Engineer: We start with a nanobody against an Imm33 domain-containing immunity protein from Actinomycetaceae, numbering each chain sequentially.

The target: MADTQSPEIPEFIPKSGACLVTNTILSGEGRLKWCVREESARPEDNGWRFFSHIDTDEYLADPSNFTVISFNHAIRIEPAVMGLYDLPVGTDVQLVVDEKGRRFMDNETGDVVIGPSSDGDSPEDTHED

The starting nanobody: EVQLQASGGGFVQPGGSLRLSCAASGATLRLSPKGWFRQAPGKEREFVSAIGFGRENTHYYADSVKGRFTISRDNSKNTVYLQMNSLRAEDTATYYCAWNVLDIWDPGLTYWGQGTQVTVSS

How does it sit?

Analyst: All structures and outcomes here are computed predictions, not measurements. In CDR1, Arg30 forms a salt bridge with target Asp92, and Leu31 lies against target Trp34, Val36, Glu38, Arg49 and Phe51. In CDR2, Phe53 shares that surface, while the loop's backbone hydrogen-bonds to target Asp57. CDR3 covers target Leu20, Phe66 and Val68.

Engineer: Take W105R. This CDR3 tryptophan contacts target Leu20, Ala41, Arg42, Glu44, Asp45 and Val68. Which way does affinity shift?

Analyst: Upward; predicted affinity rises, and this mutant becomes the running best. Arg105 rests against target Arg42 and forms a salt bridge with Glu44, which may outweigh both the nearby like charge and the lost aromatic packing.

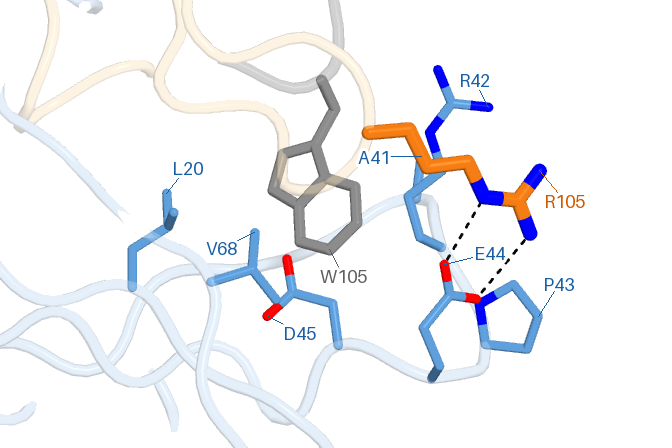
W105R near target Arg42, Glu44 and Val68, with the old side chain gray, the new one orange and target residues blue. Each close-up shows one of several predicted models, with close polar atoms joined by dashes; some don't hold up in repeat predictions, and the text doesn't count them.

Engineer: Pro33 in CDR1 only grazes target Ala61. Does P33N retain less affinity than the running best?

Analyst: No, it is predicted to hold more, so it carries forward. Asn33 only brushes target Leu60 and Ala61, which explains little. Removing proline may let the loop settle differently.

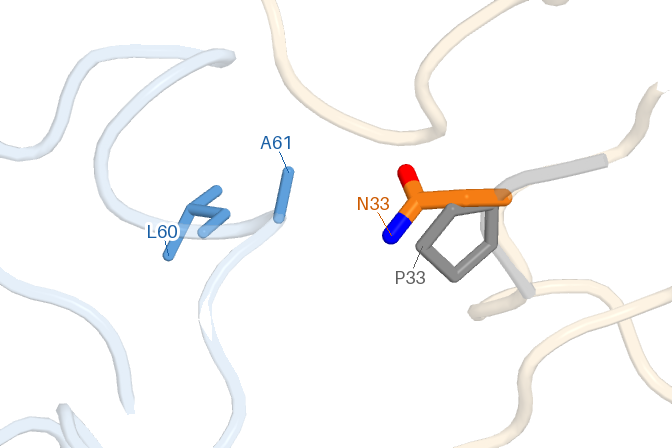
P33N beside target Leu60 and Ala61.

Engineer: Arg55 in CDR2 leans on target Trp34. Does R55L gain or lose affinity?

Analyst: It loses a great deal in the prediction and is set aside. No reliable pose emerges. Leucine removes a positive charge facing an acidic target, but the cause is uncertain.

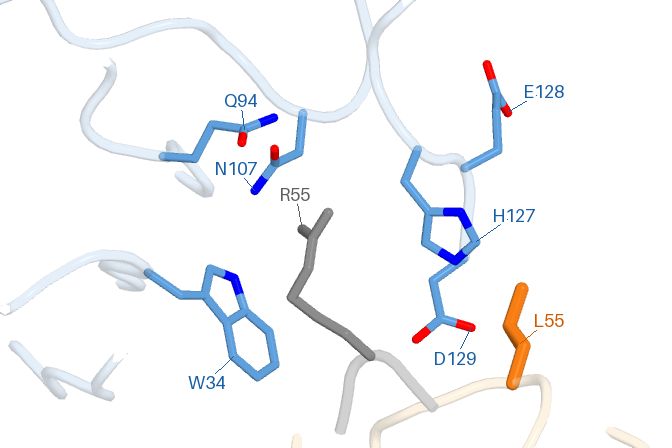
R55L laid onto the earlier design's pose, near target Trp34, Gln94 and Asn107.

Engineer: Consider L31W/N33D/I104R/G108V. Leu31 sits on the target's Trp34 and Phe51 patch, and Ile104 contacts target residues including Leu20 and Val68. Asn33 grazes target Leu60 and Ala61, and Gly108 grazes Pro63. Is this a stronger binder?

Analyst: No, it is predicted to be far weaker, with no dependable placement, and we drop it. Tryptophan could crowd its patch, and arginine could bring charge onto a nonpolar surface, but no single substitution can be blamed.

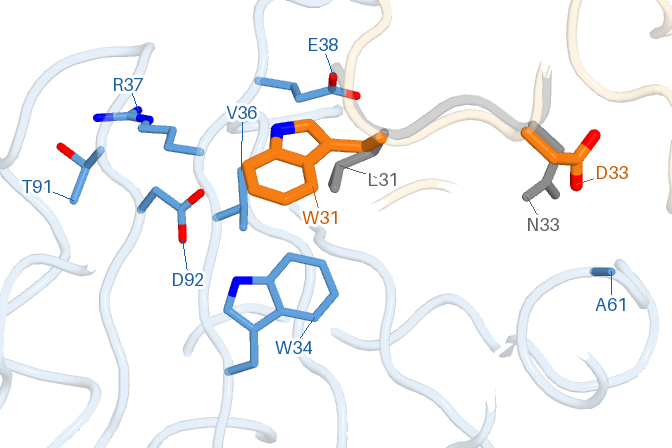
L31W and N33D laid onto the earlier design's pose, near target Trp34, Val36, Glu38 and Ala61.

Engineer: Ala27 in CDR1 hardly reaches target Glu39. Assess whether A27R damages binding.

Analyst: It doesn't; predicted binding is about stable, and the running best stays. Arg27 lies along target Glu39, Ser40 and Ala41 without forming a salt bridge. Added contact at this rim seems worth little.

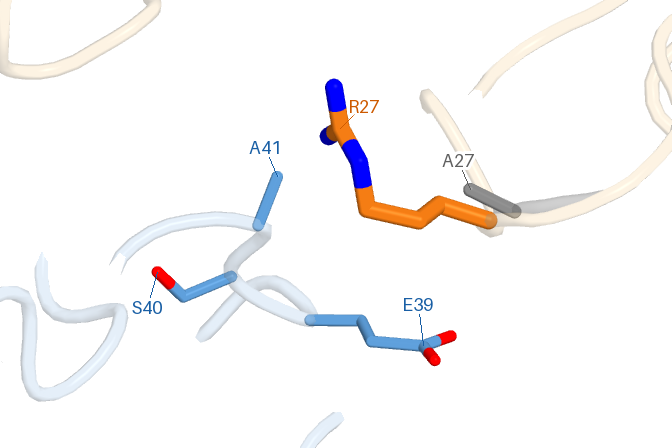
A27R beside target Glu39, Ser40 and Ala41.

Engineer: The binder's Asn57 makes a backbone hydrogen bond to the target's Asp57. True or false: N57K would boost affinity.

Analyst: False; predicted affinity falls sharply, so we keep asparagine. The pose shifts, and Lys57 finds no lasting contact. Lysine near aspartate sounds attractive, but this position may depend more on backbone shape than on charge.

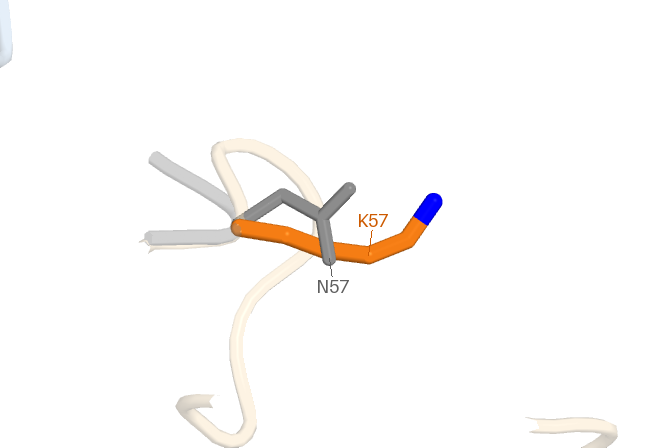
N57K with the old binder laid onto the new pose and no target residue close enough to be drawn.

Engineer: In G54N/R55F/N57D/G108T, the old Gly54 and Asn57 both make backbone hydrogen bonds to target Asp57. Arg55 touches target Trp34, and Gly108 skims Pro63. Where does affinity go?

Analyst: Steeply downward in the prediction, and the mutant is discarded. It has no convincing pose. Losing glycine could strain the CDR2 turn, and the new aspartate could repel target Asp57, though these effects aren't separable.

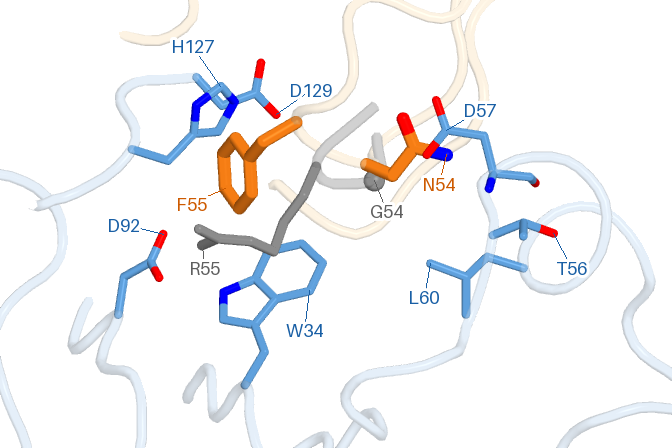
R55F and G54N laid onto the earlier design's pose, near target Trp34, Asp57 and Leu60.

Engineer: Arg30 has its salt bridge to target Asp92 and a backbone hydrogen bond to Glu38. Does R30N retain less affinity?

Analyst: Yes, far less is predicted, so arginine stays. The mutant cannot be placed with confidence. Asparagine is short and neutral, which suggests that the salt bridge is an important anchor.

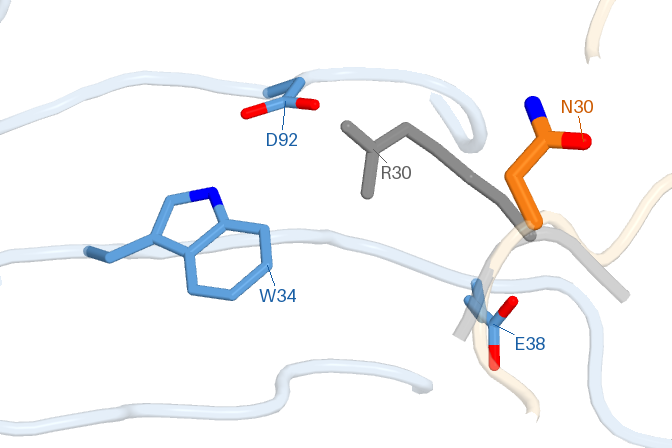
R30N laid onto the earlier design's pose, near target Trp34, Glu38 and Asp92.

Engineer: Ile104 in CDR3 contacts target Ala18, Cys19, Leu20, Arg42, Asp45 and Val68. Does I104M gain or lose?

Analyst: Neither; predicted affinity is essentially unchanged, and isoleucine remains. Methionine gives up target Leu20 and Arg42, picks up Glu44 and keeps the rest. This spot apparently accepts another nonpolar side chain of similar size.

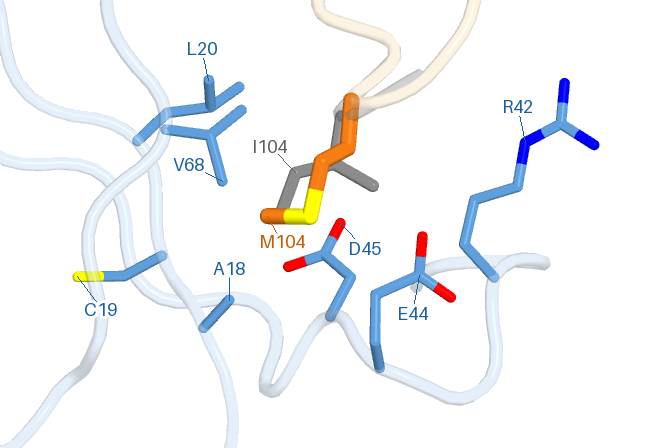
I104M among target Ala18, Cys19, Leu20, Glu44, Asp45 and Val68.

Engineer: Now R55L/N57G/N100R/R105W. Arg55 touches target Trp34, Asn57 bonds through backbone to Asp57, Asn100 grazes Ala61, and Arg105 pairs with Glu44. Is this stronger than the running best?

Analyst: Yes, it is predicted to be stronger and becomes the new running best. Leu55 packs against target Trp34 and Gln94, and Gly57 keeps the backbone bond. Arg100 only brushes target Ala61, while the restored Trp105 covers Ala41, Arg42 and Val68. The binder's Phe53 and Tyr60 gain hydrogen bonds to target Asp57 and Glu58, respectively.

R55L alone was strongly disfavored, and W105R was favored earlier, so context evidently matters. Glycine might ease the turn, or Arg100 might replace lost positive charge, but none can be credited individually.

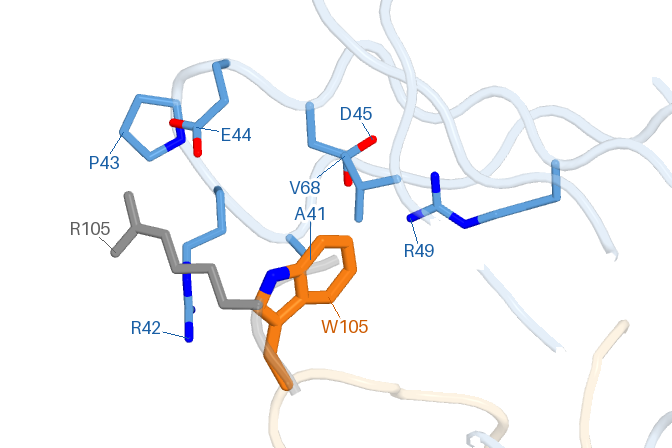
R105W near target Ala41, Arg42, Glu44 and Val68.

Engineer: Take R30L/L31I/G52F/L55F. Arg30 contacts target Trp34 and Asp92, Leu31 covers the Trp34 and Phe51 patch, Gly52 skims Asp57, and Leu55 meets Trp34 and Gln94. Does this damage binding?

Analyst: It does; predicted binding suffers badly, and the running best stands. Leu30 moves to target Val36 and Gly90, without the salt bridge. Ile31 loses target Trp34 and Arg49, and Phe55 scarcely reaches Trp34. Phe52 presses on target Asp57 and Ala61, while Phe53 loses its backbone bond. Any of these could contribute, and the missing salt bridge echoes R30N.

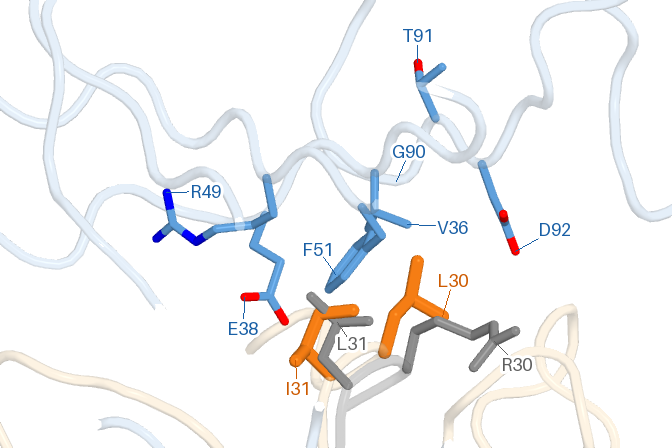
L31I and R30L near target Val36, Glu38, Phe51, Gly90 and Asp92.

Engineer: Phe53 nestles against target Trp34, Phe51 and Leu60, with a backbone bond to Asp57. True or false: F53Y would boost affinity.

Analyst: False; predicted affinity stays about level, and phenylalanine is retained. Tyrosine keeps those contacts and adds a hydrogen bond to the backbone of target Leu60, while binder Leu102 loses target Phe51. The ring probably does the main work.

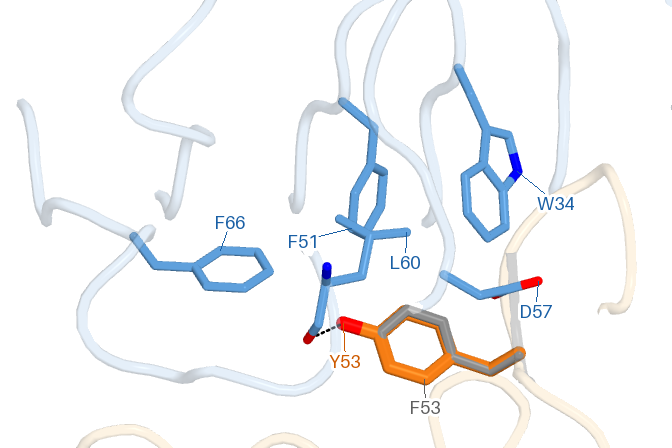
F53Y among target Trp34, Phe51, Asp57 and Leu60.

Engineer: Gly52 in CDR2 makes only glancing contact with target Asp57. Which direction does G52K move affinity?

Analyst: Downward; a large drop is predicted, so glycine stays. Lys52 lies against target Asp57 without a salt bridge, and binder Phe53 loses its backbone bond there. That bond also vanished in the mutant containing G52F, suggesting that bulk here displaces the loop.

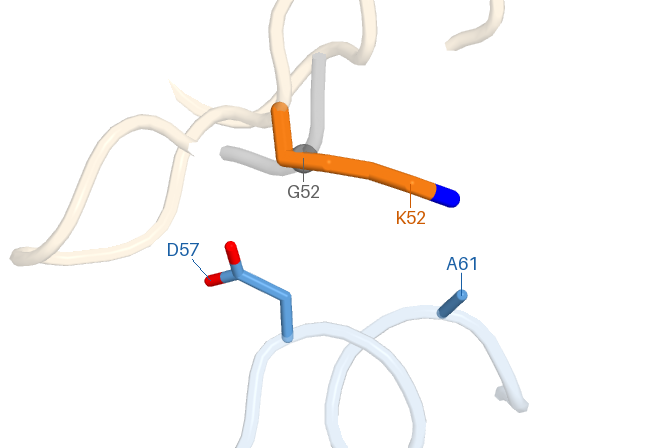
G52K beside target Asp57 and Ala61.

Engineer: Leu31 contacts target Trp34, Val36, Glu38, Arg49 and Phe51. Does L31H retain less affinity?

Analyst: Yes, much less is predicted, and we keep leucine. His31 gives up that packing for contact with target Phe66 and a backbone bond to Glu38. Binder Leu102 loses target Phe51 and Phe66, and a new salt bridge from binder Asp103 to target Arg49 apparently cannot compensate. A polar ring seems ill suited to this largely nonpolar patch.

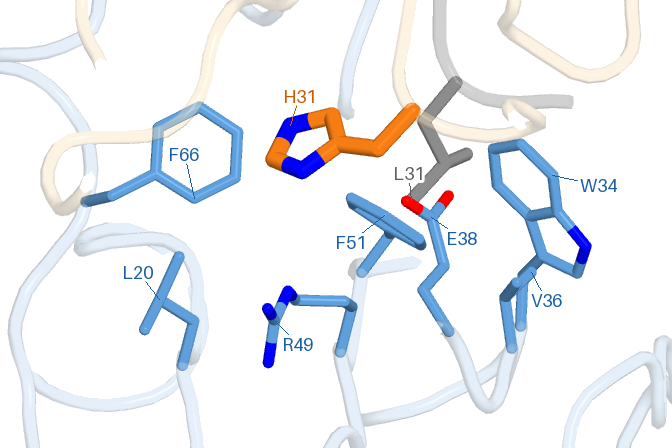
L31H among target Trp34, Val36, Glu38, Phe51 and Phe66.

Engineer: Back to Phe53, on target Trp34, Phe51 and Leu60 and bonded to Asp57. Does F53I gain or lose affinity?

Analyst: It loses predicted affinity and is not adopted. Isoleucine still reaches target Trp34 and Leu60, but misses Phe51 and the backbone bond. Since tyrosine is tolerated, the reach of an aromatic ring probably matters.

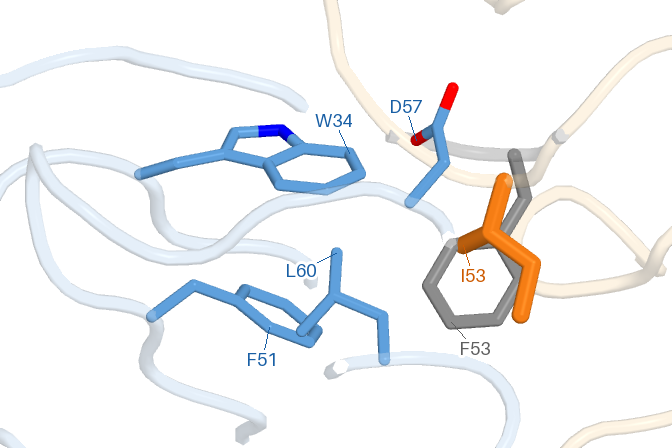
F53I near target Trp34, Phe51, Asp57 and Leu60.

Engineer: Which design comes out best overall?

Analyst: The one produced by R55L/N57G/N100R/R105W. Its net differences from the start are P33N/R55L/N57G/N100R. It is predicted to bind far better than the starting nanobody, with a confidently modelled interface.

Its sequence: EVQLQASGGGFVQPGGSLRLSCAASGATLRLSNKGWFRQAPGKEREFVSAIGFGLEGTHYYADSVKGRFTISRDNSKNTVYLQMNSLRAEDTATYYCAWRVLDIWDPGLTYWGQGTQVTVSS

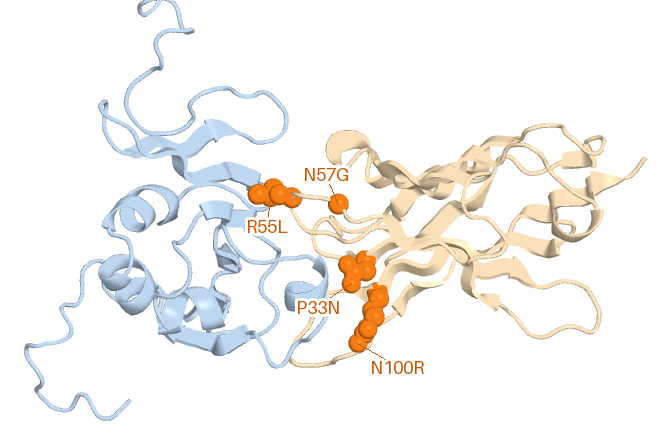
The whole final complex, with the target pale blue, the binder pale orange and side chains that differ from the start as orange spheres.

Engineer: So what does this target want from a binder?

Analyst: The predictions favor a close nonpolar fit over target Trp34 and Phe51, with leucine at binder position 31 and an aromatic ring at 53. Beside them, Arg30 should keep its salt bridge to target Asp92.

They also favor a CDR2 backbone free to hydrogen-bond with target Asp57, with glycine at 52, the original Gly54 retained, and glycine or asparagine at 57. Leucine at 55 is favored only alongside its companion substitutions, and asparagine beats proline at 33.

In CDR3, Leu102 and Ile104 cover target Leu20 and Phe66, and methionine was tolerated at 104 in an earlier background. Position 105 takes tryptophan or arginine, depending on context.

The predictions argue against bulk at 52, histidine at 31 and removing Arg30. They also discourage adding lysine at 52 or 57 merely because an aspartate is nearby.